User: The target is the plasmid mobilization relaxosome protein MobC from Echinicola.

Target sequence: MSNQKKATLKQVESRISMDRYKKLLELLSRSQNATMSSLIRDILSGKEIVCRAHDETFDLLLDRMHAVQMEIHAIGVNINQVTRHFNSLNDPLRKKALVKKLEAQLTKTGSKVDILEKMIKQHFPRW

Starting minibinder sequence: MDEREEREERKFERLAKLFKDILKFWKKYIDFVPDFFEDDPEFQEFLAPLRFKFKKKIPSFPKRR

The two are predicted to dock like this:
């Protein structure tokens, strides 16, 4: 029994107020610990508790990046459609209107990239 | 390097890769568009600053010393 040769775990029991118990439950629900026992051991060992609130911020950033990626893809499909429509037109005024629509969509994607970079800098300020 | 810093470095690298992929995909559509409007100097002038966005250098993760 190699793991138990150095340390036998000792069980400790205590009573705490309901308010403190509720705070521990909230911390457990946010933490990466699977059990209250694991959380308490980490706290008593002075370990930093890694919380899902921190992970949730990063996950939200990833979700926003994937959403921007999908938006840019959709704009790319629209660019292909606008280009085919442009080539079929003979009217210079209609062609100019399509170019302006294309410019607006390209500007929108540039703005989305700028917003995304700002969000990344909020998470990693030295980006 | 401790495990927390390694996790932050992996998060940074994941964001950097995804951001690069977004820029490469965007560049593909910008480069495709000029083939259809190459004789329109007003449109090419509009595209120039958008093309500049793809030349942004993505920084490396700042490591502990």
């Amino acid at each position: 029994m190699s793991n138990q040769k150095k340390a036998t775990l000792k069980q400790v029991e205590s009573r705490i107020s309901m308010d403190r118990y509720k705070k521990l439950l909230e911390l457990l629900s946010r933490s990466q610990n699977a059990t209250m026992s694991s959380l308490i051991r980490d706290i008593l060992s002075g370990k930093e508790i890694v919380c899902r609130a921190h992970d949730e911020t990063f996950d939200l950033l990833l979700d926003r990046m994937h959403a921007v990626q999908m938006e840019i893809h959709a704009i790319g499909v629209n660019i292909n459609q606008v280009t085919r429509h442009f080539n079929s037109l003979n009217d210079p005024l209609r062609k100019k209107a399509l170019v302006k629509k294309l410019e607006a969509q390209l500007t929108k994607t540039g703005s989305k990239v700028d917003i995304l970079e700002k969000m990344i800098k909020q998470h990693f300020p030295r980006w | 390097m401790d495990e927390r810093e390694e996790r932050e470095e992996r998060k940074f690298e994941r964001l950097a890769k995804l951001f690069k992929d977004i820029l490469k995909f965007w560049k593909k559509y910008i480069d495709f568009v000029p083939d259809f409007f190459e004789d329109d100097p007003e449109f090419q002038e509009f595209l120039a600053p958008l093309r500049f966005k793809f030349k942004k250098k993505i920084p490396s993760f700042p490591k502990r010393r």

Model: All structures and binding effects here come from computed models of the complex, not from measurements.

User: Does I22L/Y29F make the starting design a weaker binder of MobC?

Model: Yes, far weaker by prediction, so the starting design remains the incumbent, the best so far. In its first helix, I22 rests against target Q69 and Y29 against target G76. The mutant has no reliable modelled placement, so its contacts cannot show whether the reshaped side chain at 22 or the missing hydroxyl at 29 is responsible.

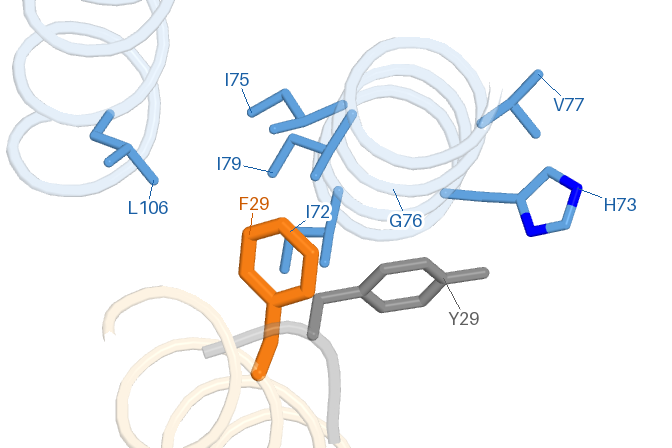
Y29F near target I72, I75, G76 and I79, with the old side chain gray, the new one orange and target residues blue. Each close-up shows one of several predicted models, with close polar atoms joined by dashes; the text counts only contacts that most of the models share.

User: Would R4S/F12L be a step backward?

Model: Yes, predicted binding worsens sharply, and the incumbent stays. Both positions lie in the binder's first helix, where R4 has no lasting target contact and F12 sits against target F124 and W127. Leucine is still hydrophobic, but the mutant cannot be placed with confidence, and the cause is unclear.

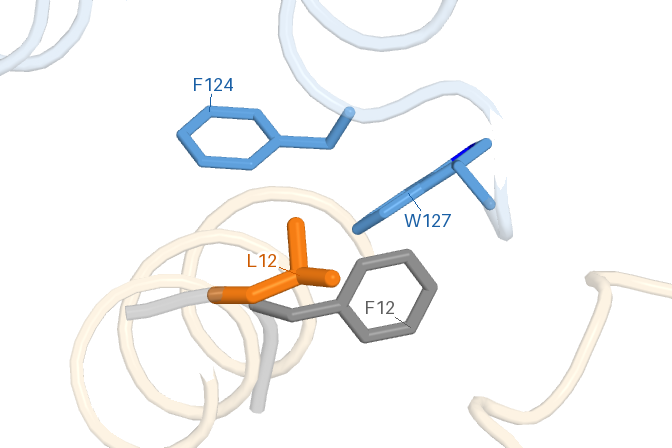
F12L beside target F124 and W127.

User: Does the L15V/V33L/F54Y mutant bind more tightly than the incumbent?

Model: Yes, it is predicted to bind more tightly and becomes the incumbent. In the first helix, V15 keeps the contacts L15 had with target F58, L61 and F124, and adds M65, I120 and W127. Binder V33 only grazed target I79 and L102, whereas the longer leucine packs against both and L106. Loop position 54 has no steady contact before or after. Closer hydrophobic packing at both ends of the helix plausibly helps, though no mutation can be credited alone.

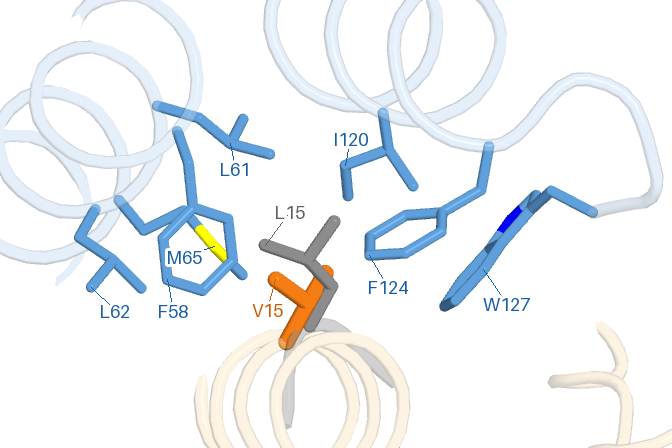
L15V among target F58, L61, M65, I120, F124 and W127.

User: Is F36A/L47F an upgrade over that incumbent?

Model: No, it's a sideways move in the predictions and is not kept. Binder F36, at the end of the first helix, lay against target T83, F86 and N87, while alanine just brushes T83. In the second helix, F47 loses the faint contact L47 had with target L106. A salt bridge from binder E42 to target K96 also goes. The ring at 36 appears dispensable.

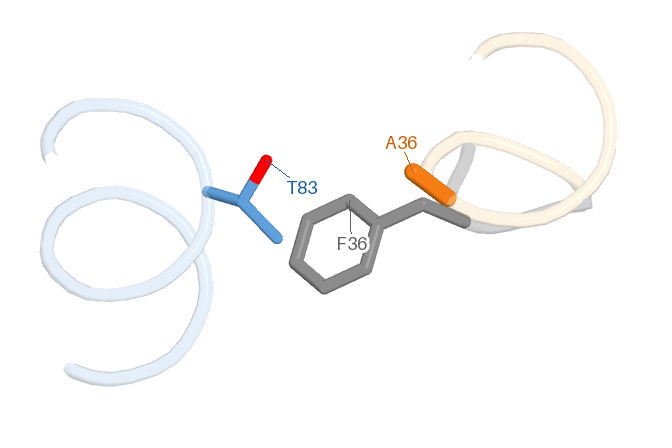
F36A near target T83, with the old binder overlaid on the new pose.

User: Does E8I/F19I reduce the binder's affinity?

Model: Yes, it greatly reduces predicted affinity, so neither mutation is kept. Binder E8 hardly reaches target F124, but F19, midway along the first helix, nestles among target M65, V113, L116, E117, I120 and W127. A smaller, branched isoleucine may fill that mostly hydrophobic pocket poorly. That is an inference, since the mutant has no dependable pose and E8 changes too.

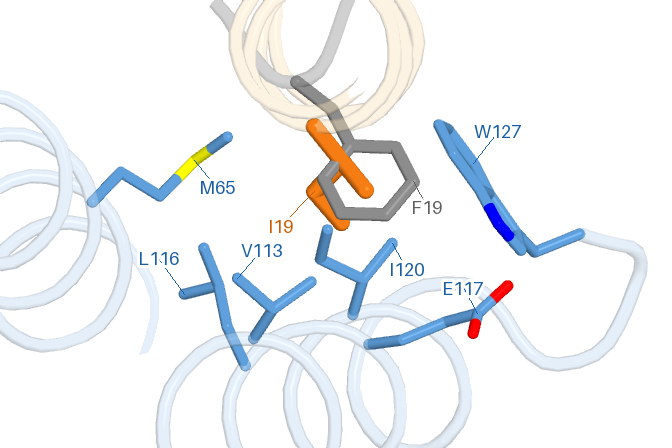
F19I overlaid on the earlier design's pose, among target M65, V113, L116, E117, I120 and W127.

User: Does R4K/E8K/F36Y make this a weaker binder?

Model: No, predicted binding is essentially unchanged, and the incumbent stands. Binder position 4 stays free of steady contacts, and K8 skims target F124 as E8 did. Y36 gives up packing with target F86 but hydrogen-bonds to N87 and the backbone of T83. Elsewhere, binder F37 gains target T83, while binder V15, F25 and L50 lose some packing. The new hydrogen bonds bring no net benefit.

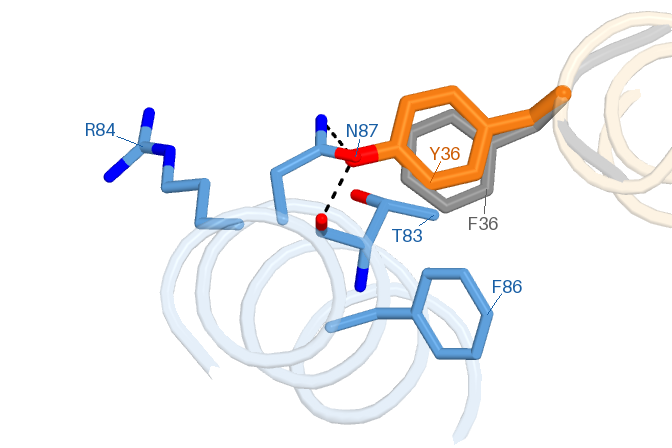
F36Y near target T83, F86 and N87, with the old binder overlaid on the new pose.

User: Would R4N/F37I be a step backward?

Model: No, the prediction is more like standing still, so it is not adopted. N4, like R4, has no steady partner. Binder F37, in the loop after the first helix, packs against target F86, V99 and L102, and isoleucine keeps only V99. A smaller hydrophobic side chain seems adequate here.

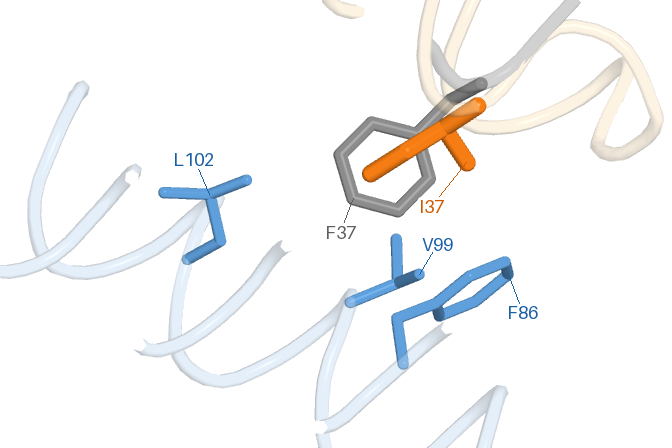
F37I near target F86, V99 and L102, with the old binder overlaid on the new pose.

User: Does the R4I/F37E mutant bind more tightly than the incumbent?

Model: No, less tightly according to the models, and it is dropped. Position 4 again makes no lasting contact. E37 loses the whole patch of target F86, V99 and L102, while binder W26, L33 and K56 also shed contacts. Unlike isoleucine, glutamate is charged and costly to bury against nonpolar side chains, making it the likelier culprit.

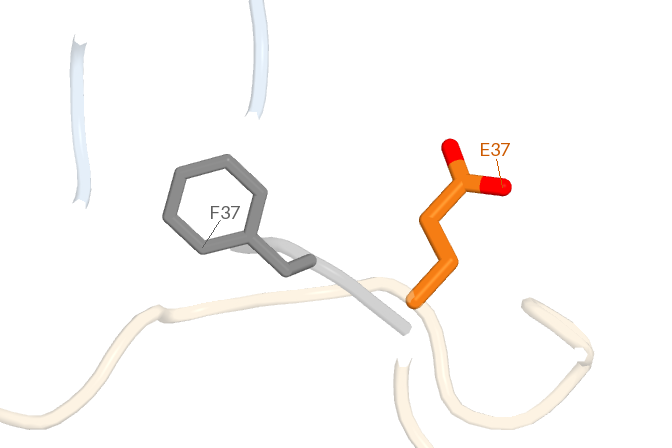
F37E with the old binder overlaid on the new pose, and no target residue close enough to draw.

User: Is F12Y/P34M an upgrade over the incumbent?

Model: Yes, it's a predicted upgrade and takes over as incumbent. Y12 lies against target F124 and W127 just as F12 did, and neither residue at 34 holds a target contact. Between them, binder D21 gains a hydrogen bond to target Q69, and binder I22 trades target M65 for V68 and I72, while binder V15 and F25 lose some packing. Removing a proline could let the first helix settle differently, but contacts at the mutated sites don't explain the gain.

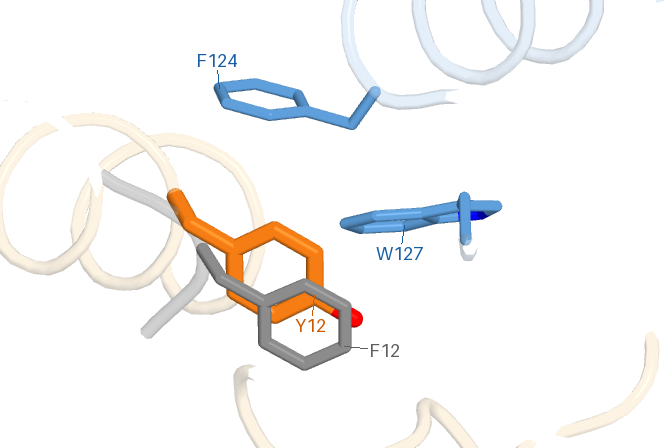
F12Y beside target F124 and W127.

User: Does L23G/F36K reduce affinity for the target?

Model: No, it raises predicted affinity, making this mutant the incumbent. Glycine removes the light touch of binder L23 on target V113, and K36 only grazes target F86, where F36 packed against T83 and F86. Binder I22 now reaches target V113 and binder Y54 reaches target G110, although binder F19 loses target M65 and binder W26 loses target I72. Glycine may make room for its neighbours, but the mutations are not tested separately.

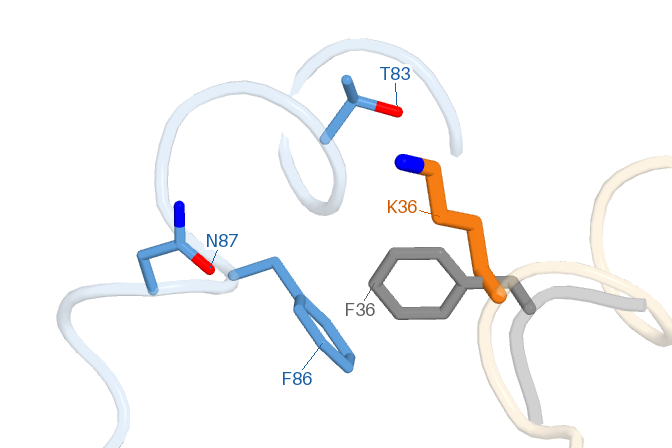
F36K near target T83, F86 and N87.

User: Does F61Y/R64F make this incumbent a weaker binder?

Model: No, modelled binding stays about level, and the mutations are left behind. Both lie in the binder's tail. Position 61 has no steady contact with either ring, while F64 packs against target R126, which R64 did not. Aromatic rings can pair well with arginine, but this peripheral contact seems to add little.

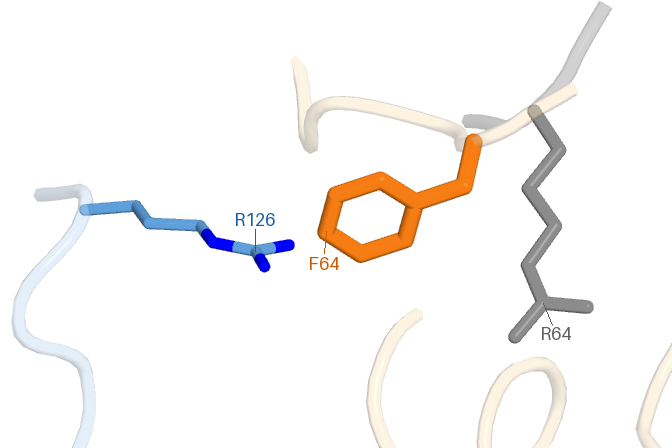
R64F beside target R126.

User: Would L18I/F61Y be a step backward?

Model: No, it is expected to bind about the same, and the incumbent holds. In the first helix, L18 contacts target M65 and H66, whereas I18 contacts M65 and Q69. Y61 remains unengaged. Binder D21 gains a hydrogen bond to target H73, and binder F19 and F25 add packing, with no overall gain. Position 18 apparently accepts either hydrophobic shape.

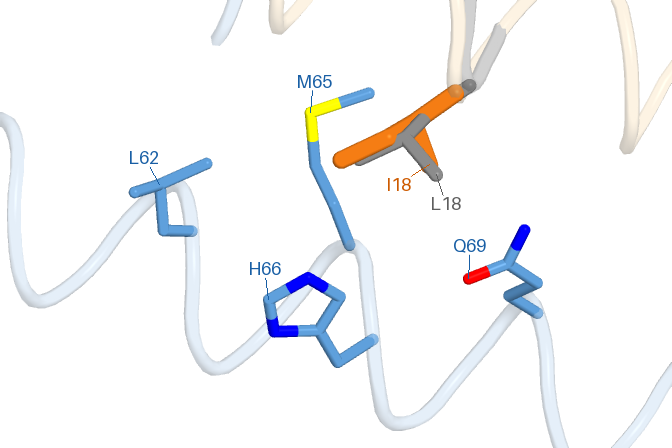
L18I near target L62, M65, H66 and Q69.

User: Does the Y12L/L18I/F61Y mutant bind more tightly than the incumbent?

Model: No, about as tightly in the models, so the incumbent is retained. L12 keeps the tyrosine's contacts with target F124 and W127, I18 adds target Q69 to M65 and H66, and Y61 now brushes target R126. Position 12 seems not to need a ring in this background, so the poor prediction for R4S/F12L cannot simply be blamed on leucine.

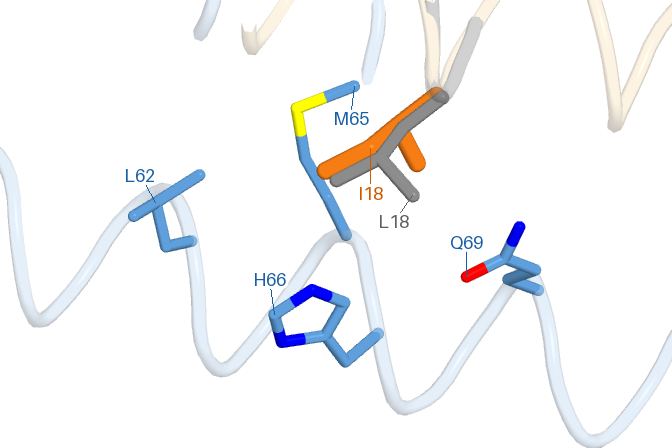
L18I in the triple mutant, near target L62, M65, H66 and Q69.

User: Is R7E/Y12L an upgrade over the incumbent?

Model: No, the models call it a sideways move, and it is set aside. Position 7, early in the first helix, has no steady target contact with either charge. L12 again covers target F124 and W127, while binder W26 picks up target I72 and binder K56 picks up target W127. This supports leucine as a workable substitute at 12.

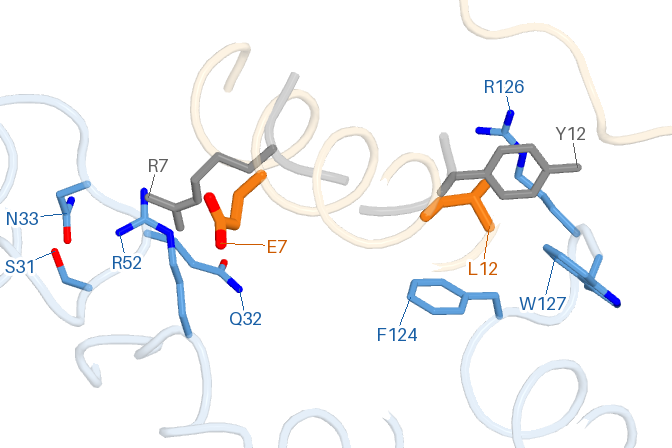
Y12L and R7E, with nearby target residues including R52, F124, R126 and W127.

User: Does L33Y/F37N/I58V reduce the binder's affinity?

Model: Yes, computed affinity falls steeply, and none of these is carried forward. Y33 keeps the leucine's contact with target I79 and adds L102, and V58 in the tail meets target W127 as I58 did. N37, however, only skims target V99, where F37 covered F86, V99 and L102. Binder F19, I22 and Y29 lose packing too. A polar residue at 37 is a plausible cause, echoing F37E, though the bulkier Y33 or shorter V58 may contribute.

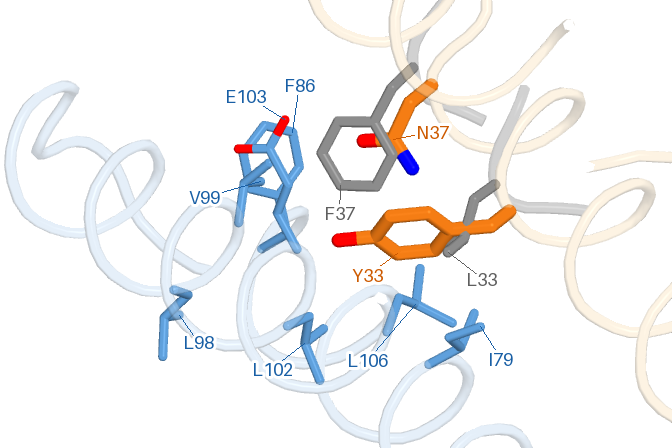
L33Y and F37N near target I79, F86, V99, L102 and L106.

User: Does L18N/Y29F make this a weaker binder?

Model: Yes, much weaker as modelled, so the incumbent stays. The binder shifts to a different pose. Position 18 moves from target M65 and H66 to L106, and position 29 leaves target I72, I75, G76 and I79 for M65, I120 and W127. Polar asparagine may disrupt the hydrophobic face of the first helix. Y29F also appears in the poorly predicted I22L/Y29F, so the hydroxyl may matter, but it is never removed alone.

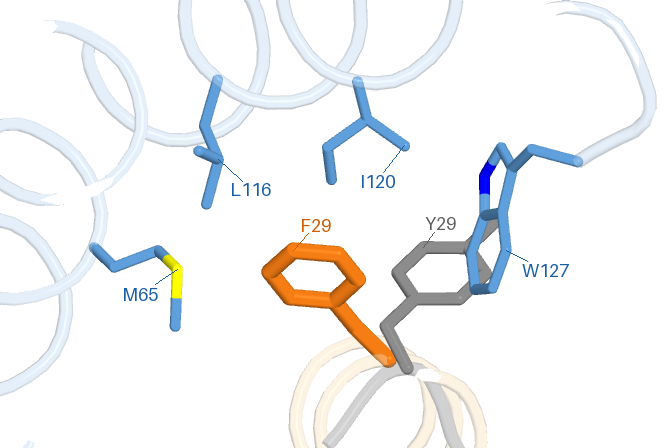
Y29F near target M65, L116, I120 and W127, with the old binder overlaid on the new pose.

User: Which design comes out best overall?

Model: The incumbent carrying F12Y/L15V/L23G/V33L/P34M/F36K/F54Y. It has a confidently modelled interface and is predicted to bind far better than the starting design.

Final sequence: MDEREEREERKYERVAKLFKDIGKFWKKYIDFLMDKFEDDPEFQEFLAPLRFKYKKKIPSFPKRR

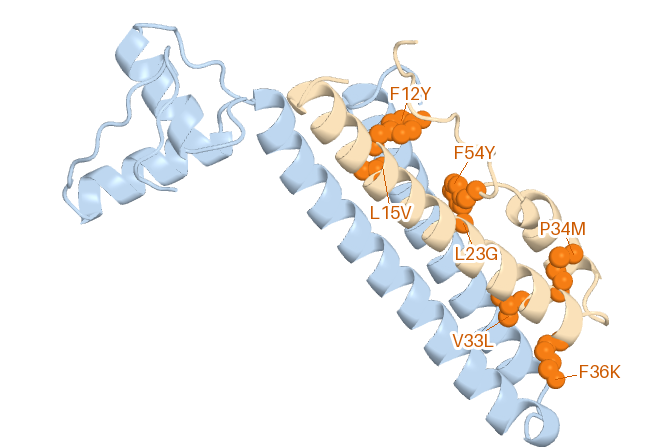
The whole final complex, with the target pale blue, the binder pale orange and the side chains that differ from the start as orange spheres.

User: What does this target want from a binder?

Model: The predictions favor a long hydrophobic helix face laid along the target's helices. At one end, binder Y12 and a compact V15 meet target F124 and W127, with F19 beside them against target V113, I120 and W127. Leucine also serves at 12, and leucine or isoleucine at 18. Further along, binder I22 covers target V68 and I72, W26 covers target L106 and T109, and Y29 and L33 meet target I79. Position 37 suits a hydrophobic side chain facing target V99, with F43 and F46 of the second helix packing nearby.

Polar contacts line the edges. Binder K11, K53 and K56 form salt bridges with target D55, D114 and E117 respectively, and binder Y54 hydrogen-bonds to target D114 and the backbone of G110. Binder positions 7, 36, 61 and 64 look tolerant, and extra contacts from 36 or the tail bring no predicted gain.

The models argue against polar or charged residues at 37, asparagine at 18, shrinking F19, and changing I22 or Y29. Each warning rests on combined mutations, so it marks a likely risk rather than a proven cause.